Student: Which surface does this nanobody cover on its target, an arsenate reductase from Flammeovirgaceae?

Target: MHKIGDPSTIELYVRKDEYKDKQTIALAKSLGRNVHVHDIGTDAFTKTIWKDILKKLNLTPKELMNKANPYYQKNIRGKDFDSEGWLDVLMHHPFLIKAPIAVWKNKVKLLNSPQDLLKI

Starting nanobody, numbered sequentially along the chain: QVQLQESGGGLVQPGGSLTLSCAASGYIDSNSIMGWFRQAPGKENEGVAAIQLSNGRTTYADSVKGRFTISRDNAKDTVYLRMNSLKPEDTAIYYCASFYFDPETEKYYPYWGQGTQVTVSS

Structure prediction before any mutation:
């Protein structure tokens, strides 16, 4: 019997209604991982959680935003804030946060496709 | 129903090369992910490399990037892992796997080979 992965929990920050995010959850489960799903669209998050994720990704809050989103283009593009200001923008517009994000054993990865889970 | 058979493992000195093959029998959906995993003694199974069959996109573990190459031969339903610059740390049983995503159930269905031993030792 194959033991596919570490029994420790992988935390997935996703949009549950997005097809690729559903695939990511399903792939994590098929690898035999305990999966804890956080829905970016409906769950409440603290600044502390996002600061930690951003630090481990080595990204600024602005870099974690989906700039192609029409809301960003119409309402946010061209504005200038300091680092805390950009974090506030991110927190008030969670629909702009890029997903999925995987957290496992102190590693954090922004996933471009479900198979990127295999890097962790 | 898919059956996967690995071949190409063996004993090799550090710095050497091997190529593993994974032959699939039965139907492989073109939207499947195929990949290589490895398990060293006393360690957990870890992902090594993967290829998305529909578009050829590849993913590599950081520990093998630049040394290993995954490729496919769609005409024969065969996936390869070319391993260069082998290190003692690469010693493991290498498993081929196929992951099919069924959009109706929204689940991945995994299929695993039986494994092939790779030993890197002076």
């Amino acid at each position: 019997m194959h033991k596919i992965g570490d029994p420790s929990t992988i935390e997935l920050y996703v949009r549950k209604d997005e097809y690729k995010d559903k695939q990511t959850i399903a792939l994590a489960k098929s690898l035999g991982r305990n999966v804890h799903v956080h829905d970016i669209g409906t769950d409440a998050f603290t600044k502390t959680i996002w600061k930690d994720i951003l630090k481990k990704l080595n990204l600024t809050p602005k870099e974690l935003m989906n700039k192609a989103n029409p809301y960003y283009q119409k309402n946010i593009r061209g504005k200038d804030f300091d680092s805390e200001g950009w974090l506030d923008v991110l927190m008030h517009h969670p629909f702009l946060i890029k997903a999925p994000i995987a957290v496992w054993k102190n590693k954090v990865k922004l996933l471009n496709s479900p198979q990127d889970l295999l890097k962790i | 129903q898919v059956q996967l058979q690995e071949s190409g493992g063996g004993l090799v000195q550090p710095g050497g090369s091997l190529t593993l093959s994974c032959a699939a029998s039965g139907y492989i959906d073109s939207n499947s992910i195929m990949g290589w995993f490895r398990q060293a003694p006393g360690k957990e199974n870890e992902g090594v490399a993967a290829i998305q069959l529909s578009n050829g996109r590849t993913t590599y573990a950081d520990s093998v990037k630049g040394r290993f190459t995954i490729s496919r031969d769609n005409a024969k339903d065969t996936v390869y892992l070319r391993m260069n610059s082998l290190k003692p740390e690469d010693t493991a049983i290498y498993y081929c796997a196929s992951f099919y995503f069924d959009p109706e159930t929204e689940k991945y269905y995994p299929y695993w080979g039986q494994g092939t031993q790779v030993t890197v030792s002076s």

Tutor: It covers the target's helical stretches Y19 to L31 and P114 to K119, plus loop residues around I4 and S113. Every structure and binding effect here is computed rather than measured.

Student: The binder's P110, in CDR3, rests against the target's S30. What does P110Q do?

Tutor: Predicted affinity increases, making this mutant the current lead. Glutamine only grazes S30, but the binder's N31 and R57 gain hydrogen bonds with the target's Q23 and N112, and its I33 shifts from Q115 to P114. Removing proline may let the loop settle differently.

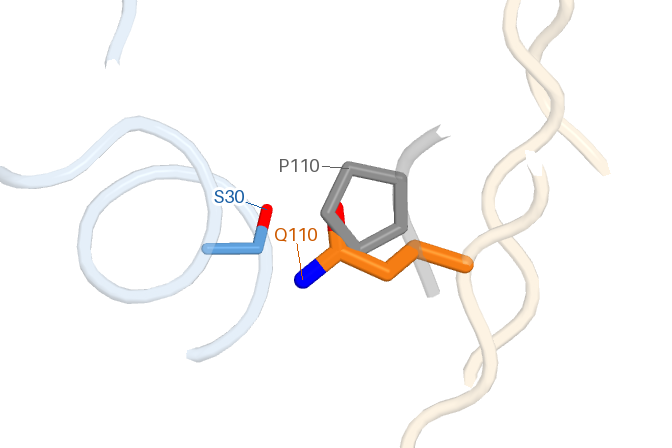
P110Q beside the target's S30, with the old side chain gray, the new one orange and target residues blue. Each close-up shows one of several predicted models, with close polar atoms joined by dashes; a bond that most other predictions lack is treated as absent in the text.

Student: In CDR1, I33 now lies against the target's P114. What about I33N?

Tutor: Predicted affinity decreases sharply, and no reliable pose emerges. A proline ring probably suits isoleucine's hydrocarbon better than a polar amide.

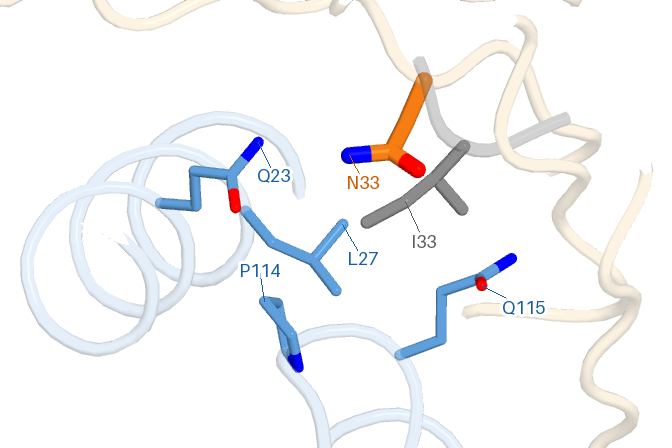
I33N with the target's Q23, L27, P114 and Q115.

Student: And I51Y, where the CDR2 isoleucine only brushes the target's Q115?

Tutor: There is a large decrease in predicted affinity. Tyrosine hardly reaches Q115 either, and the binder's F37 and N45 lose contact with the target's I4. The bulky ring may disturb the nanobody's own packing.

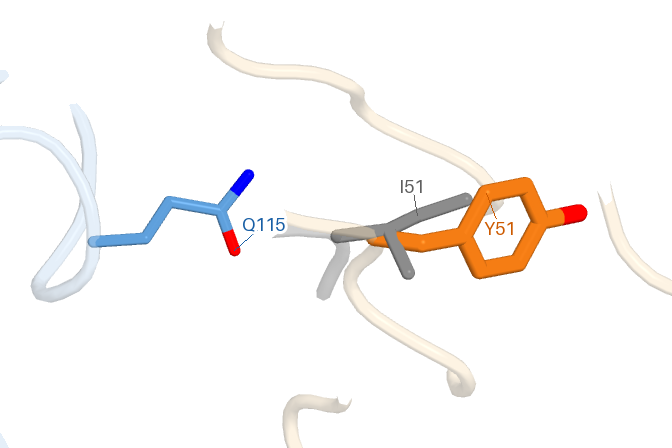
I51Y near the target's Q115.

Student: Y100 in CDR3 makes only glancing contact with the target's Y19. How does Y100N fare?

Tutor: Predicted affinity decreases. Asparagine has no steady target contact, while its neighbor F99 loses the target's L31 and F101 loses a backbone hydrogen bond to Y19. The tyrosine may brace the loop.

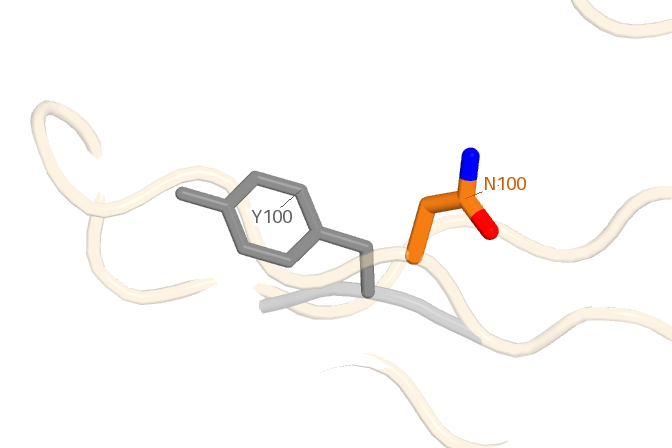
Y100N, with the old binder laid onto the new pose and no target residue close enough to draw.

Student: F99, also in CDR3, sits against the target's L27 and L31. What happens with F99H?

Tutor: The mutant has no dependable pose, and predicted affinity decreases steeply. Histidine keeps a ring, but is probably too polar for these leucines.

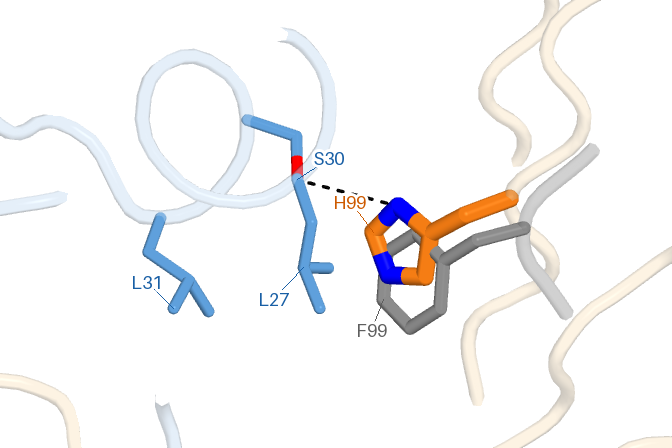
F99H with the target's L27, S30 and L31.

Student: T59 in CDR2 contacts the target's Q115, D116 and K119, hydrogen bonding to D116. What about T59Y?

Tutor: A large decrease in predicted affinity follows, with the binder's placement uncertain. Threonine offers a hydroxyl close to the backbone, and tyrosine likely overfills that space.

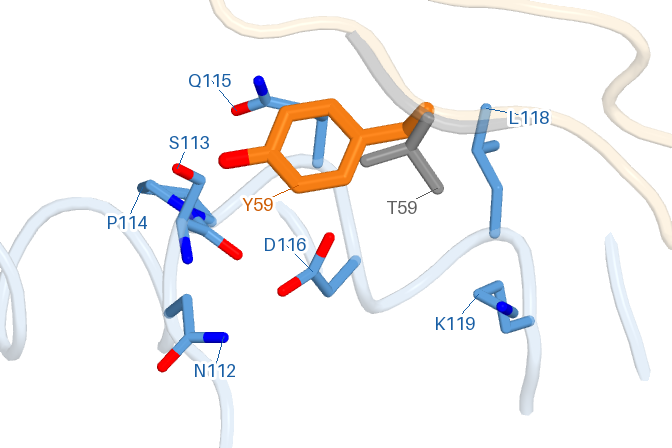
T59Y laid onto the earlier design's pose, beside the target's Q115, D116 and K119.

Student: Q52 in CDR2 skims the target's Q23, P114 and Q115. What does Q52T give?

Tutor: Predicted affinity decreases greatly. Threonine forms a hydrogen bond to Q115, but the binder's R57 loses its bond to the target's N112 backbone, and T59 no longer packs against D116. Branching near the backbone may unsettle CDR2.

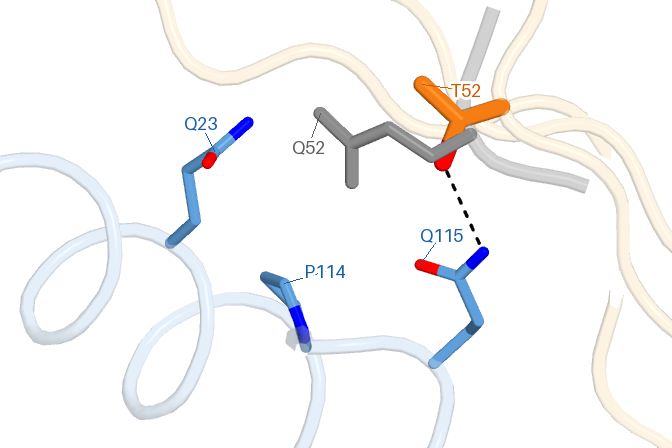
Q52T with the target's Q23, P114 and Q115.

Student: How about F99R, replacing the ring that covers the target's L27 and L31?

Tutor: Predicted affinity decreases drastically, leaving no trustworthy pose. Burying a charge against leucines is costly, so this and histidine both suggest a nonpolar site.

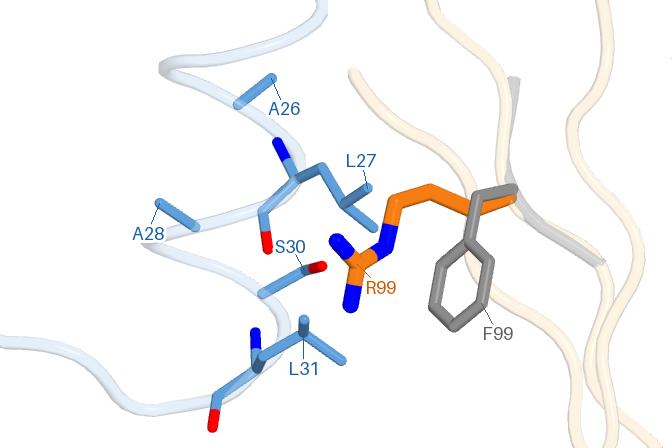
F99R laid onto the earlier design's pose, near the target's L27, S30 and L31.

Student: The current lead's Q110 just grazes the target's S30. What does Q110Y do?

Tutor: It decreases predicted affinity. Tyrosine packs against S30, but the binder's N31 loses its bond with the target's Q23, and Y108 leaves L27. Proline also packed against S30, so closer contact here seems to bring no benefit.

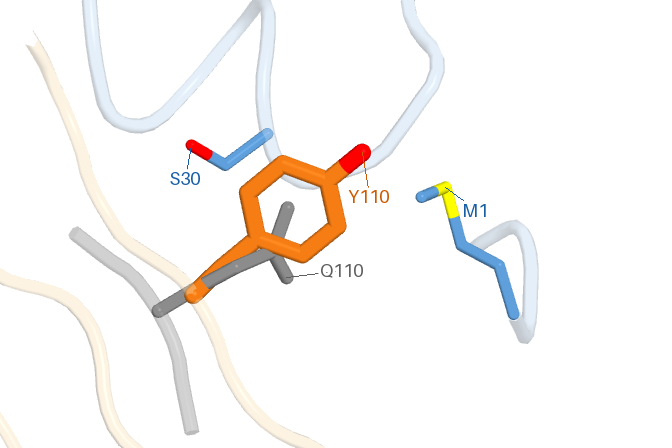
Q110Y with the target's M1 and S30.

Student: F101 in CDR3 lies across the target's Y19, K22, Q23 and A26, with a backbone hydrogen bond to Y19. And F101S?

Tutor: The decrease in predicted affinity is large, and the pose becomes unreliable. Serine is presumably too small to cover that helix face.

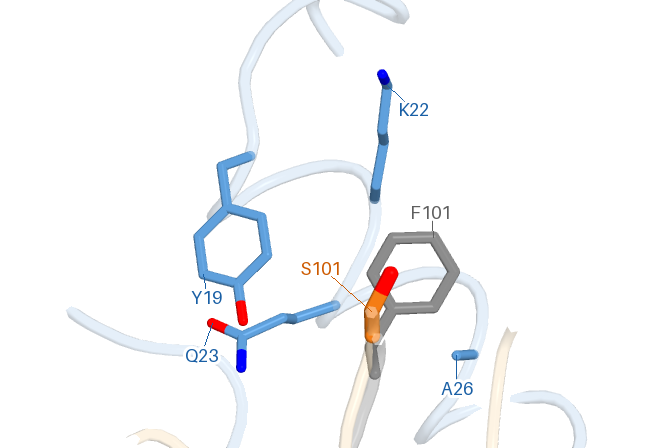
F101S with the target's Y19, K22, Q23 and A26.

Student: Y108 in CDR3 touches the target's A26, L27 and S30. What comes of Y108R?

Tutor: Predicted affinity increases, and this mutant becomes the current lead. Arginine lies along A26 and K29 and hydrogen bonds to S30, which the binder's F99 and Q110 now also pack against. A long chain with a polar tip seems to suit this edge, despite K29's like charge.

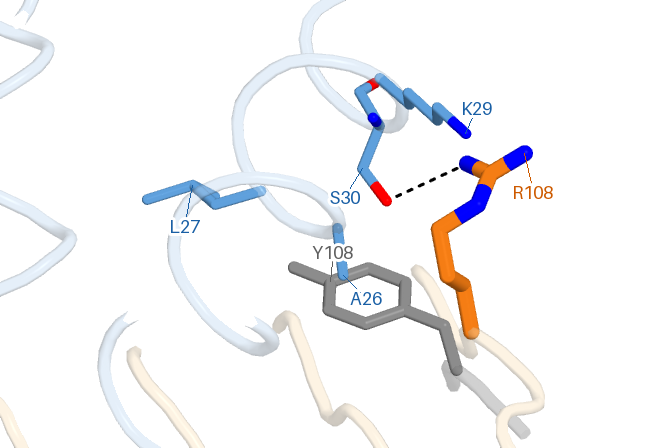
Y108R with the target's A26, L27, K29 and S30.

Student: In that design, Q52 lightly touches the target's Q23 and Q115. What about Q52L?

Tutor: An increase in predicted affinity makes it the current lead. Leucine only brushes Q23, S113, P114 and Q115, but the binder's N31 now packs against the target's Y19, and I33 against Q23. Leucine keeps much of glutamine's reach, unlike threonine, and its nonpolar tip may help seat CDR1.

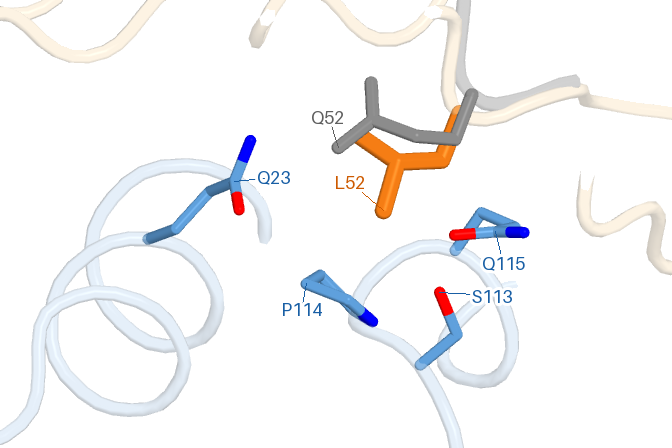
Q52L with the target's Q23, S113, P114 and Q115.

Student: F101 still covers the target's Y19, K22, Q23 and A26. How does F101E fare?

Tutor: Predicted affinity decreases heavily, with no convincing pose. Glutamate could in principle pair with K22, but like serine it lacks the broad nonpolar face this site appears to need.

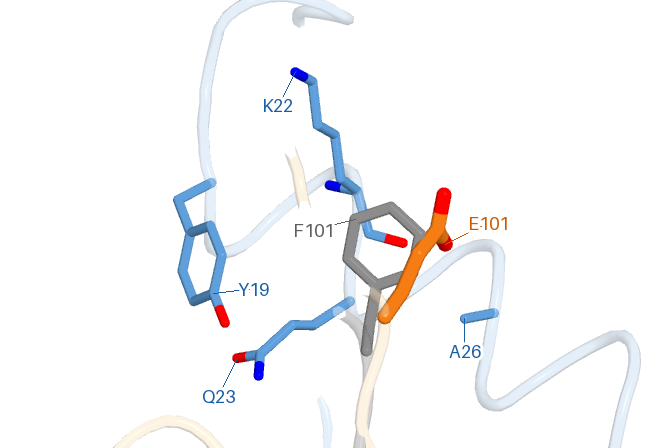
F101E with the target's Y19, K22, Q23 and A26.

Student: And T59W, at the threonine that bonds to the target's D116 and touches Q115 and K119?

Tutor: No pose can be trusted, and predicted affinity decreases sharply. As with tyrosine, crowding and loss of the short hydroxyl are likely causes.

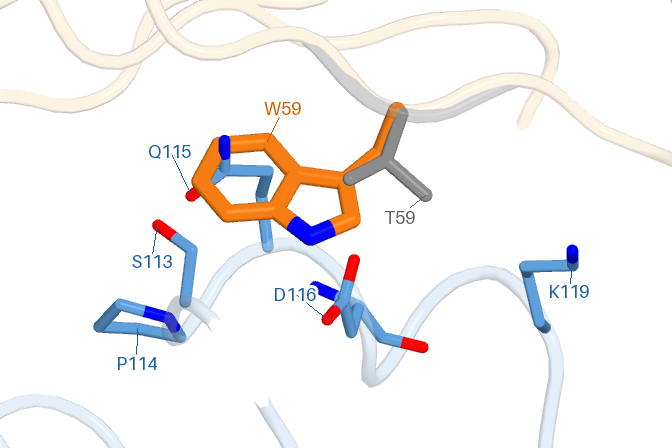
T59W laid onto the earlier design's pose, beside the target's Q115, D116 and K119.

Student: A50 in CDR2 nestles against the target's Q115 and L118. What does A50V do?

Tutor: It brings a large decrease in predicted affinity. Valine keeps those contacts, but the binder's N31 and I33 lose theirs with the target's Q23, and N31 also leaves Y19. The extra bulk may wedge CDR1 away.

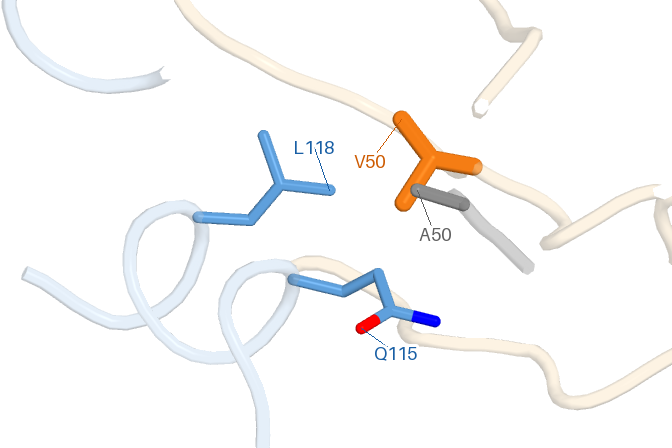
A50V with the target's Q115 and L118.

Student: R108 touches the target's A26 and K29 and hydrogen bonds to S30. What about R108F?

Tutor: Predicted affinity decreases. Phenylalanine packs against A26, L27 and S30, much as tyrosine did, but cannot make arginine's hydrogen bond, which may explain why both rings fare worse.

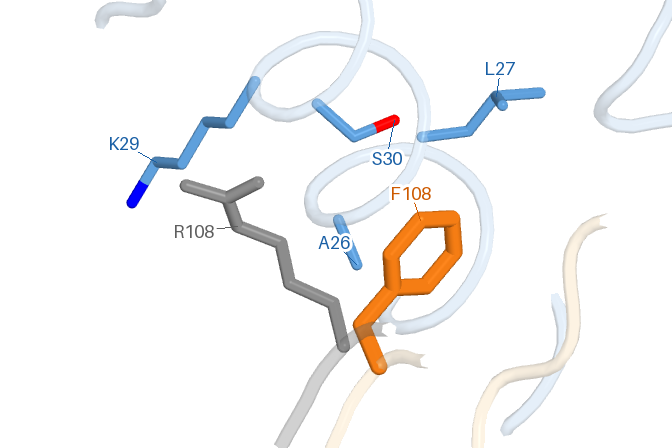
R108F with the target's A26, L27, K29 and S30.

Student: Which design comes out best overall?

Tutor: The one carrying P110Q, Y108R and Q52L, with a large increase in predicted affinity over the start and a confidently modelled interface.

Its sequence: QVQLQESGGGLVQPGGSLTLSCAASGYIDSNSIMGWFRQAPGKENEGVAAILLSNGRTTYADSVKGRFTISRDNAKDTVYLRMNSLKPEDTAIYYCASFYFDPETEKRYQYWGQGTQVTVSS

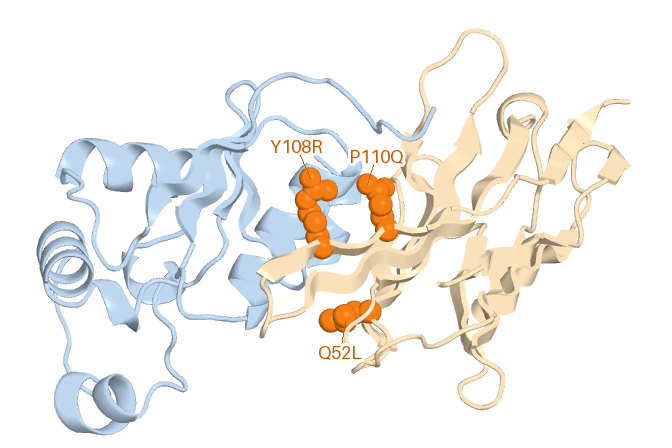
The final complex, with the target pale blue, the binder pale orange and side chains that differ from the start as orange spheres.

Student: So what does this target want from a binder?

Tutor: The predictions favor nonpolar coverage of its helices: F99 on the target's L27 and L31, F101 along Y19 to A26, and I33 against P114. Near the target's Q115 they favor small side chains, A50 and T59, the latter bonding to D116. At the target's S30 edge, they prefer the flexible, polar R108 and Q110 to rings.

The binder's I51, L52 and Y100 are favored despite little direct contact, perhaps because they position the loops. The predictions argue against polar or charged replacements at binder positions 33, 99 and 101, extra bulk at 50, 51 and 59, and threonine at 52.